Student: What surface does the binder cover on this target, a DUF2283 domain-containing protein from Flavobacteriales?

Tutor: Mostly strands and their neighbouring loops, plus a short helical stretch. Every structure here is computed rather than measured, as is every verdict on binding.

Student: The target sequence is: MKKKSLVLKLSDNSEVGYLYLPNHPGIGVKGASVKQLPIQKLIKGYKGADIYFDFNDKDELIGIEVLD

The starting antibody Fv is: VH: EVQLVESGAEVKKPGASVKVSCKASGYNFKKQPMHWVRQAPGQRLEWMGWIRIFIGNIKYSQKFQDRVTITRDTSASTAYMELSSLRSEDTAIYYCARADRKPSYDSDDGVYHVYEYWGQGTLVTVSS VL: QSALTQPASVSGSPGQSITISCTGTSSYFGEDTYVSWFQQHPGKAPKLMLYDVSNRASGVSSRFSGSKSGNTASLTISGLQAEDEADYYCSSEDFGGTLVFGGGTKLTVL

The two are predicted to dock like this:
């Protein structure tokens, strides 16, 4: 079975980035993420870029979105 | 400053398709999801689907999933909604709305959405 | 059919207060449900008035207030004015992020 790679996608101006984790079903698969958690729910007093953690319907982390 | 400008009114025959555009300005188009909502004359607002612009993640209403296609062109800062196999009951005003993501602190749900910015609406009339 | 129930109409006189209710089932209106309210004048797009039950959107008068108890959210308009005559919709998100609207309430100012 072939191991999926980490994939980083950046916008042209680097204001948006998305990290596809190896268990992500693939770029362009609709409905892959069903839930997001903002980093503020995980780190009290967080200062920095907006970060969202994407989860599938099995509560597995599949991607990380960064907004600058 | 934020604006969502939709394409002009359309008149269609039953069985045709319509594609409505929603051009965004005044913000980074890639940062916020876009929703599509319609309203038939005298009826309630009805959600059709949403798209996360940057990665292209999409969700459709179960009612429309067989006939609706939501897309975007990031270089044009434009979202699109296409509805196929039109029927007379599809006569409605079609809106785009930007979903502003907010952290949810009151529950285990991580985010909720605020819909402050709407397009002006596109009237689609389906008649023979 | 909507899972959010609103009265079809309400009315009031200038200067009075009125309340519009929005009642849901447990699948849409749990303890942690986020409720928004929209005003819609004829021929216009919906305008966000309140979000997360009671937070006023930018530029919305303090005459508009919101609350929620159990399965019922309420929009209260005090100091009723002629321009408040419009349709009012509540909305929420269900599991999976589906946006759901109530049937709407026509407010008449007499």
């Amino acid at each position: 079975m072939k191991k999926k790679s980490l994939v980083l996608k950046l916008s042209d101006n680097s204001e948006v980035g998305y990290l596809y984790l190896p268990n992500h079903p693939g770029i362009g698969v609709k409905g892959a993420s069903v839930k997001q958690l903002p980093i503020q729910k995980l780190i009290k007093g967080y200062k920095g870029a907006d970060i969202y953690f994407d989860f599938n319907d099995k509560d597995e982390l599949i991607g990380i979105e960064v907004l600058d | 400053e934020v604006q969502l400008v939709e394409s002009g009114a359309e008149v269609k025959k039953p069985g045709a398709s319509v594609k409505v555009s929603c051009k965004a300005s005044g913000y980074n188009f890639k940062k916020q999801p876009m929703h599509w909502v319609r309203q038939a004359p005298g009826q309630r607002l009805e959600w059709m689907g949403w798209i996360r612009i940057f990665i292209g993640n999409i969700k459709y209403s179960q009612k429309f999933q067989d006939r609706v296609t939501i897309t975007r062109d990031t270089s044009a800062s434009t979202a699109y909604m296409e509805l196929s196999s039109l029927r007379s009951e599809d006569t409605a005003i079609y809106y785009c709305a930007r979903a502003d993501r907010k952290p949810s602190y009151d529950s285990d749900d991580g985010v909720y959405h605020v819909y402050e910015y709407w397009g002006q609406g596109t009237l689609v009339t389906v008649s023979s | 059919q909507s899972a959010l129930t609103q009265p079809a109409s309400v009315s009031g006189s200038p200067g009075q207060s009125i309340t519009i209710s929005c009642t849901g089932t447990s699948s849409y209106f749990g303890e942690d449900t986020y409720v928004s309210w929209f005003q819609q004048h004829p021929g216009k797009a919906p305008k966000l008035m309140l979000y997360d039950v009671s937070n006023r959107a930018s530029g919305v008068s303090s005459r508009f207030s919101g609350s929620k108890s159990g399965n019922t959210a309420s929009l209260t308009i005090s100091g009723l004015q002629a321009e408040d005559e419009a349709d009012y919709y509540c909305s929420s998100e269900d599991f999976g992020g589906t946006l759901v609207f109530g049937g709407g309430t026509k407010l008449t100012v007499l």

Tutor: H: and L: mark the binder's heavy and light chains, each numbered sequentially. Unprefixed residues are the target's. Each design is compared with the parent, the best so far.

Student: How would you classify swapping H:lysine 31 to glutamate and H:tyrosine 105 to glycine?

Tutor: Detrimental, by prediction. H:Lys31 hydrogen-bonds to the Asp68 backbone and H:Tyr105 rests against Gln40, but the new complex cannot be placed reliably. An acid may be unwelcome near Asp68, though glycine also removes a ring.

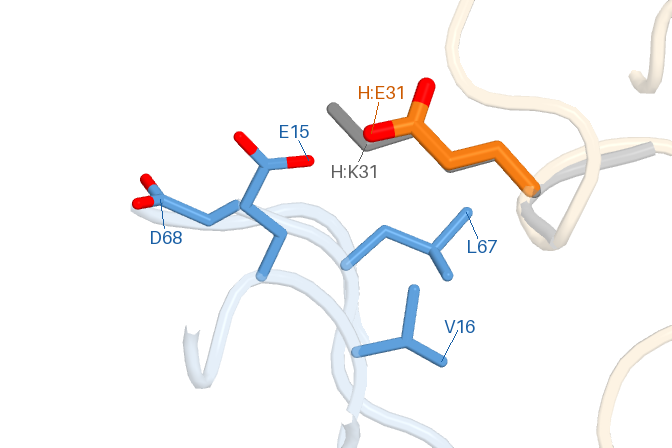
H:lysine 31 to glutamate near Glu15, Val16, Leu67 and Asp68, with the old side chain gray, the new orange and the target's residues blue. Dashes in these pictures mark polar contacts in a single prediction; a bond that most other predictions lack is treated as absent in the text.

Student: Does H:isoleucine 55 to glycine, with H:asparagine 57 to glutamate, strengthen the hold?

Tutor: No, predicted binding gets weaker. H:Gly55 gives up the packing on Tyr18, and H:Glu57 trades a hydrogen bond to the Gly31 backbone for a graze of Ser33. H:Phe54 also loses its backbone bond to Lys9, suggesting the loop shifts.

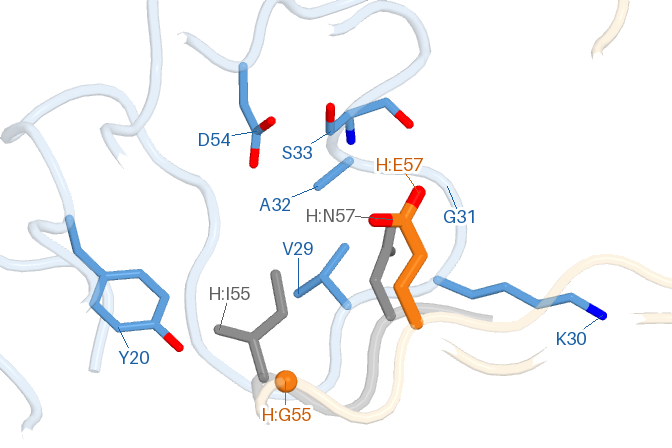
H:isoleucine 55 to glycine and H:asparagine 57 to glutamate, with Tyr20, Gly31 and Ser33.

Student: Should I expect a boost from H:phenylalanine 54 to leucine?

Tutor: No, expect a decline. The ring lies across Lys9, Leu10, Ser11, Val16, Gly17 and Tyr18, while leucine reaches only Lys9, Val16 and Gly17. New links from H:Asn28 to Asn13 and H:Lys30 to Asp12 apparently cannot replace that broad cover.

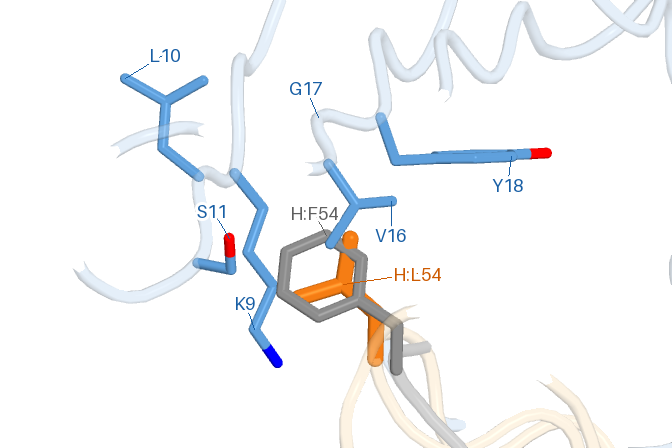
H:phenylalanine 54 to leucine, with Lys9 to Ser11 and Val16 to Tyr18.

Student: How do H:lysine 30 to tyrosine, H:phenylalanine 54 to glutamine and H:arginine 101 to tryptophan rate together?

Tutor: Strongly detrimental in the model, with no dependable pose. In the parent, H:Lys30 meets Ser11, H:Phe54 covers its patch, and H:Arg101 bonds to Gln36, lies against Tyr52 and pairs with Glu65. Losing both ring and charge could be costly, but the blame cannot be divided.

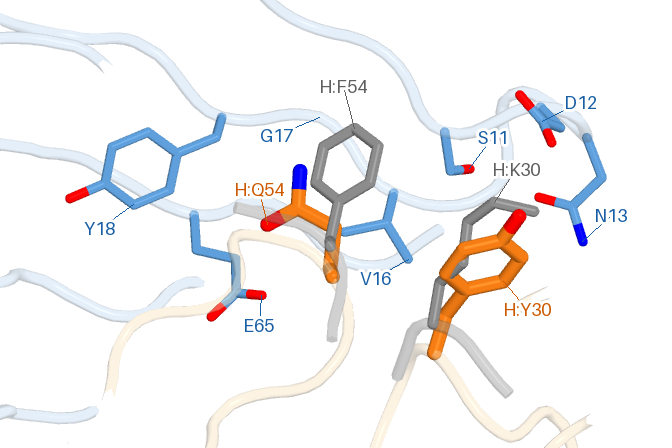
H:lysine 30 to tyrosine and H:phenylalanine 54 to glutamine, with Ser11, Val16 and Tyr18.

Student: Is the grip tighter with H:asparagine 28 to lysine, H:isoleucine 55 to phenylalanine and H:serine 104 to tryptophan?

Tutor: No, it is predicted to be far weaker. The original residues bond to Glu15, touch Tyr18 and bond through the backbone to Lys41, respectively. The larger replacements may crowd the interface, but the pose is too uncertain to tell.

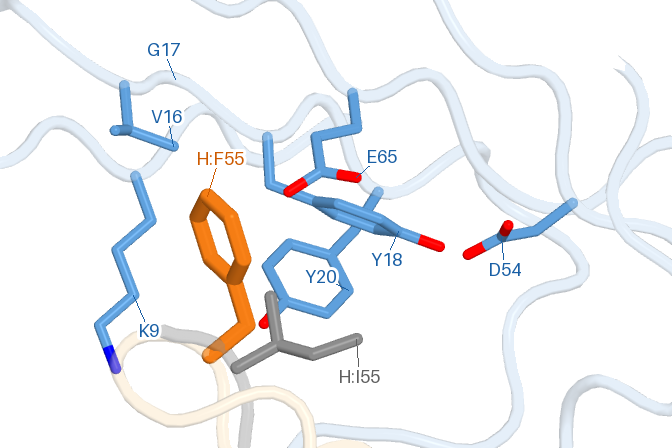
H:isoleucine 55 to phenylalanine, with Tyr18, Tyr20 and Asp54.

Student: Is a boost likely from H:tyrosine 105 to lysine and H:glycine 110 to serine?

Tutor: No, expect little change. Packing on Gln40 gives way to a faint touch of Lys41, while H:Ser110 settles against Lys35 and Gln36, closer than glycine's light contact. The backbone bond to Lys41 passes from H:Ser107 to H:Asp106. Gains and losses seem to cancel.

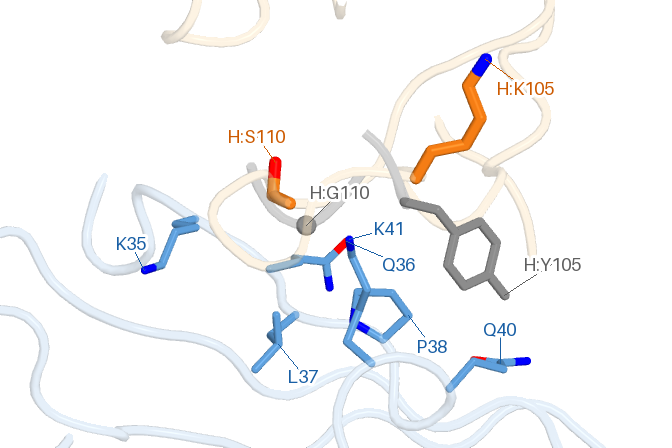
H:tyrosine 105 to lysine and H:glycine 110 to serine, with Lys35, Gln36, Gln40 and Lys41.

Student: How would you class H:lysine 30 to alanine?

Tutor: Neutral, as computed. Contact with Ser11 goes and alanine only brushes Val16, so the lysine probably contributes little.

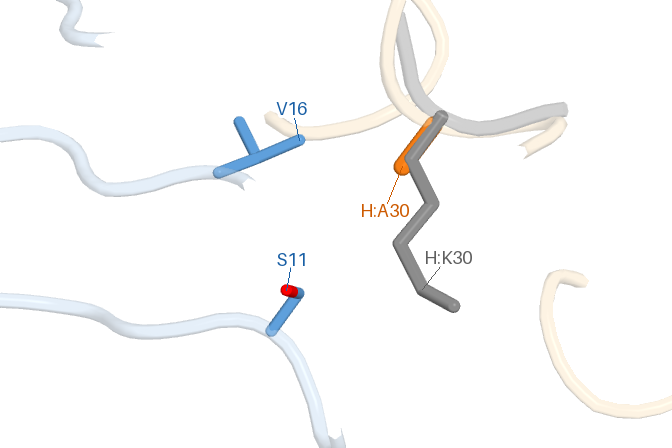
H:lysine 30 to alanine, with Ser11 and Val16.

Student: Does H:arginine 52 to lysine strengthen binding?

Tutor: No, modelled binding weakens, and the pose becomes uncertain. Arginine forms salt bridges with both Asp54 and Glu65. Lysine keeps the charge, but its compact tip probably cannot span both acids as arginine's broad guanidinium group does.

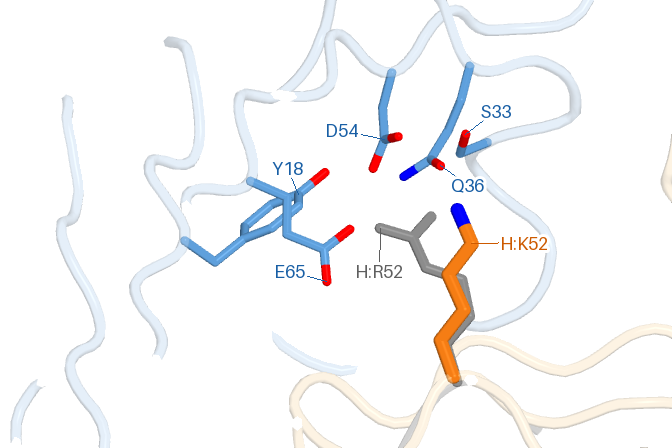
H:arginine 52 to lysine, with Asp54 and Glu65.

Student: Should I expect gains from H:asparagine 28 to tyrosine, H:arginine 52 to tryptophan and H:asparagine 57 to tyrosine?

Tutor: No, a decline is predicted. H:Tyr28 spreads from Glu15 to Ser11, Asp12 and Asn13, H:Trp52 contacts Tyr18, Asp54 and Glu65, and H:Tyr57 leaves Gly31 for His24 and Ser33. But the salt bridges of H:Arg52 vanish, as does the bond from H:Phe54 to Lys9, and these may matter more.

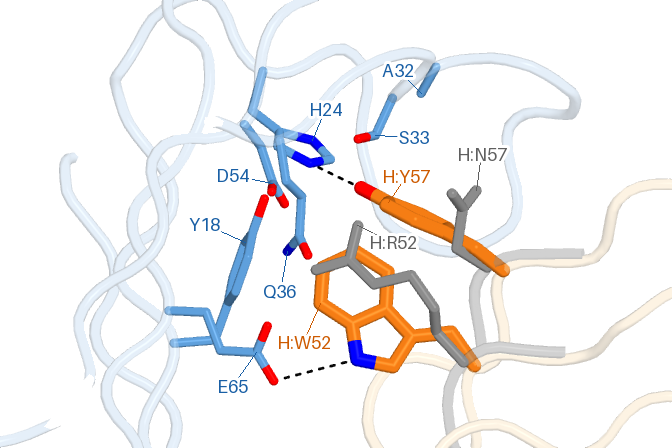
H:arginine 52 to tryptophan and H:asparagine 57 to tyrosine, with Tyr18, His24, Ser33, Asp54 and Glu65.

Student: What is the effect of H:lysine 31 to leucine with H:aspartate 109 to tyrosine?

Tutor: Detrimental, the model says. Leucine nestles against Val16 and Leu67 but cannot keep the hydrogen bond to Asp68, and H:Tyr109 leans on Lys35 where aspartate skims Lys41. The lost bond is a plausible cost, though neither swap is isolated.

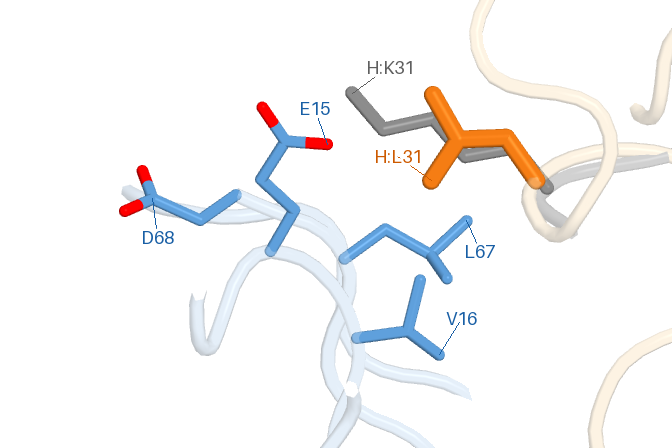
H:lysine 31 to leucine, with Val16, Leu67 and Asp68.

Student: Do H:lysine 31 to arginine and H:asparagine 57 to aspartate strengthen the hold?

Tutor: Yes, predicted binding strengthens. H:Arg31 reaches Asp50 for a salt bridge and lies against Leu67, while H:Asp57 keeps the bond to the Gly31 backbone. Longer reach toward an acid may help, though the swaps share the credit. This becomes the parent.

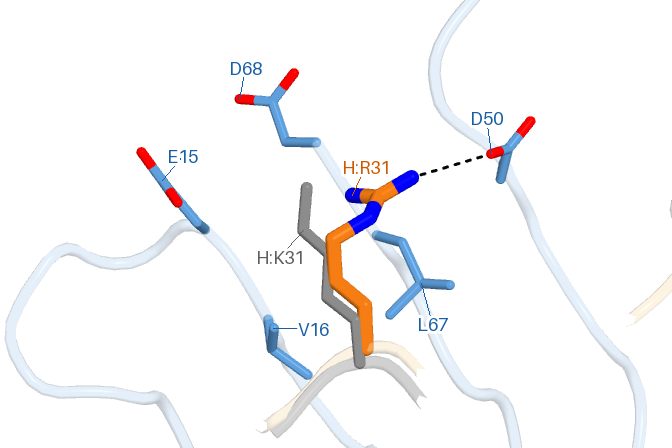
H:lysine 31 to arginine, with Asp50, Leu67 and Asp68.

Student: Should H:glycine 56 to aspartate give a boost?

Tutor: Yes, a boost is likely. The backbone bond to the target's Lys30 stays, and the new carboxylate adds a salt bridge with that same lysine, the probable source of the gain. The swap carries forward.

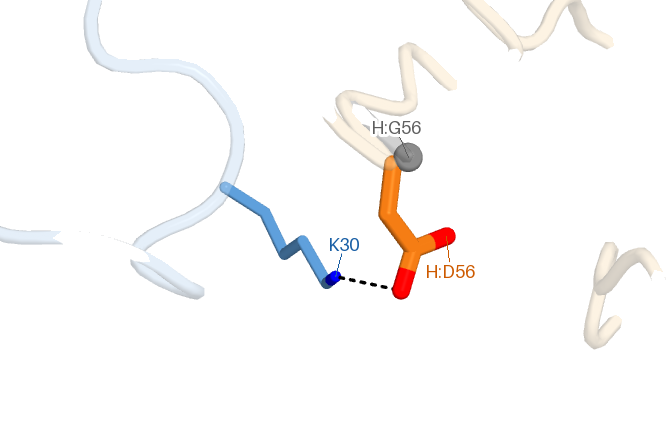
H:glycine 56 to aspartate, with the target's Lys30.

Student: Where do you place H:aspartate 56 to proline with H:proline 103 to leucine?

Tutor: Severely detrimental, by prediction. Proline has neither a charge nor a backbone NH, and both links to the target's Lys30 disappear, along with the packing of H:Asp57 there. Firmer contact from H:Leu103 with Pro38 and Gln40 apparently cannot compensate.

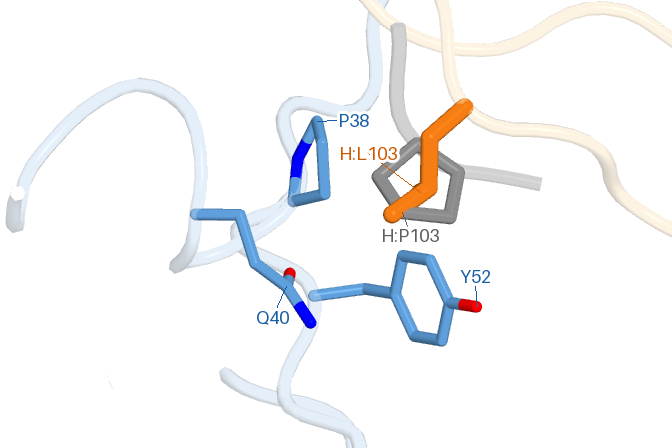
H:proline 103 to leucine, with Pro38, Gln40 and Tyr52.

Student: Does H:phenylalanine 54 to tyrosine tighten binding?

Tutor: No, computed binding gets weaker. Tyrosine covers the same patch and adds hydrogen bonds to the backbone of Lys9, Leu10 and Ser11, so the contacts don't explain it. Perhaps burying the hydroxyl costs more than those bonds repay.

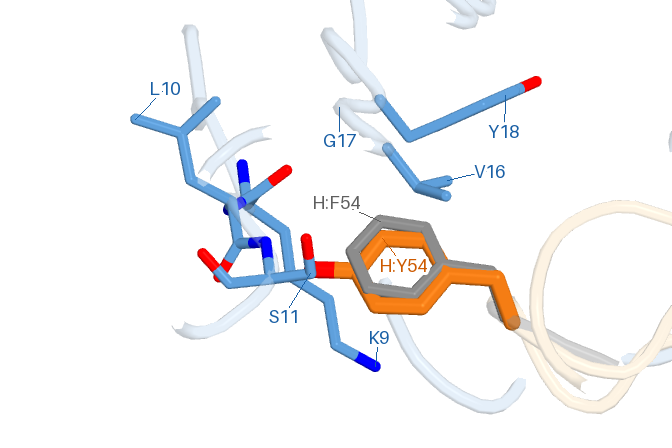
H:phenylalanine 54 to tyrosine, with Lys9 to Ser11 and Val16 to Tyr18.

Student: Can I expect a boost from H:lysine 30 to leucine and H:proline 103 to valine?

Tutor: Yes, the model expects one. In the parent both positions make only glancing contact. Now H:Leu30 sits against Val16 and H:Val103 against Pro38 and Gln40, so better nonpolar fit at either site could explain it. Both are kept.

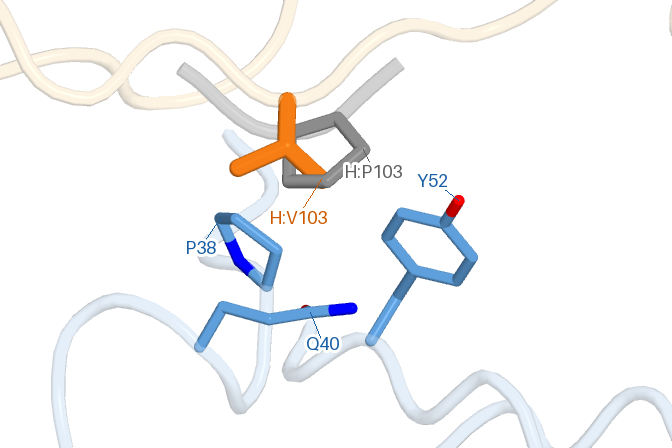
H:proline 103 to valine, with Pro38, Gln40 and Tyr52.

Student: How would you classify H:isoleucine 58 to threonine, H:aspartate 109 to glutamine and H:tyrosine 112 to serine?

Tutor: Enhancing, as predicted. H:Gln109 lies against Lys41, where aspartate only skims Gln36 to Pro38. H:Thr58 stays marginal, and H:Ser112, like the tyrosine, has no lasting contact. Meanwhile the light chain engages: L:Asp32 pairs with Lys41, and L:Phe95 makes a backbone-to-backbone bond with Gln36 and touches Leu37. That seems to outweigh the packing lost by H:Arg31 and H:Val103, though no single swap can be credited. All three enter the parent.

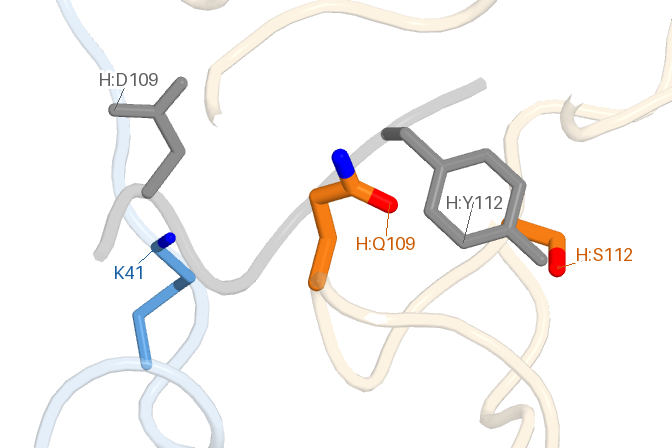
H:aspartate 109 to glutamine and H:tyrosine 112 to serine, with Lys41 and the old binder laid onto the new pose.

Student: Does H:phenylalanine 54 to leucine, with L:glycine 96 to phenylalanine, strengthen the hold?

Tutor: No, it weakens in the model. Leucine again gives up Leu10, Ser11 and Tyr18. L:Phe96 finds no stable partner where glycine grazes Val34 and Lys35, and the light chain's bonds to Lys41 and Gln36 are lost.

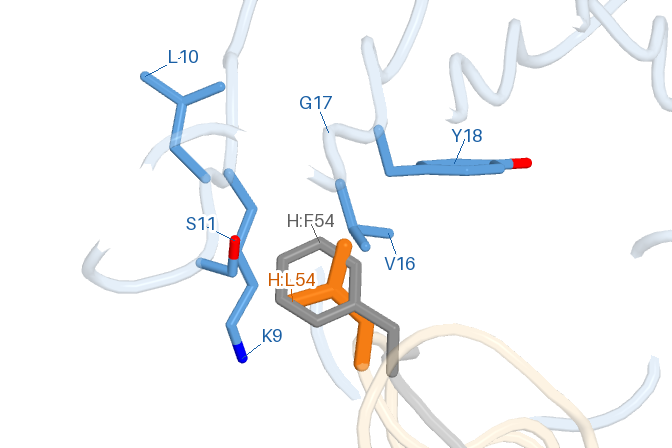
H:phenylalanine 54 to leucine, with Lys9 to Ser11 and Val16 to Tyr18.

Student: Which design is best overall?

Tutor: The one carrying H:Leu30, H:Arg31, H:Asp56, H:Asp57, H:Thr58, H:Val103, H:Gln109 and H:Ser112. It is predicted to bind far better than the start, with a confidently modelled interface.

Its sequence is: VH: EVQLVESGAEVKKPGASVKVSCKASGYNFLRQPMHWVRQAPGQRLEWMGWIRIFIDDTKYSQKFQDRVTITRDTSASTAYMELSSLRSEDTAIYYCARADRKVSYDSDQGVSHVYEYWGQGTLVTVSS VL: QSALTQPASVSGSPGQSITISCTGTSSYFGEDTYVSWFQQHPGKAPKLMLYDVSNRASGVSSRFSGSKSGNTASLTISGLQAEDEADYYCSSEDFGGTLVFGGGTKLTVL

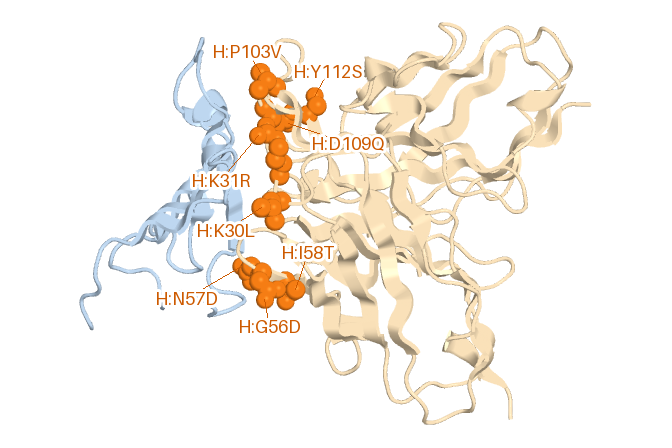
The final complex, with the target pale blue, the binder pale orange and side chains that differ from the start as orange spheres.

Student: So what does this target want from a binder?

Tutor: The predictions favor H:Phe54 across the patch from Lys9 to Tyr18, with H:Ile55 beside it. They favor arginines facing the acids: H:Arg52 at Asp54 and Glu65, H:Arg101 at Glu65, and H:Arg31 at Asp50. Aspartates suit the target's lysines, with H:Asp56 at Lys30 and L:Asp32 at Lys41, while H:Asp57 holds the Gly31 backbone. H:Gln109, H:Val111 and L:Phe95 cover the stretch from Gln36 to Lys41.

They disfavor shrinking H:Phe54 or adding a hydroxyl to it, and replacing H:Arg52, even with lysine. Proline at H:56 and sets of bulky swaps also look risky, though that evidence comes from combined changes. Extra contacts alone do not ensure stronger predicted binding.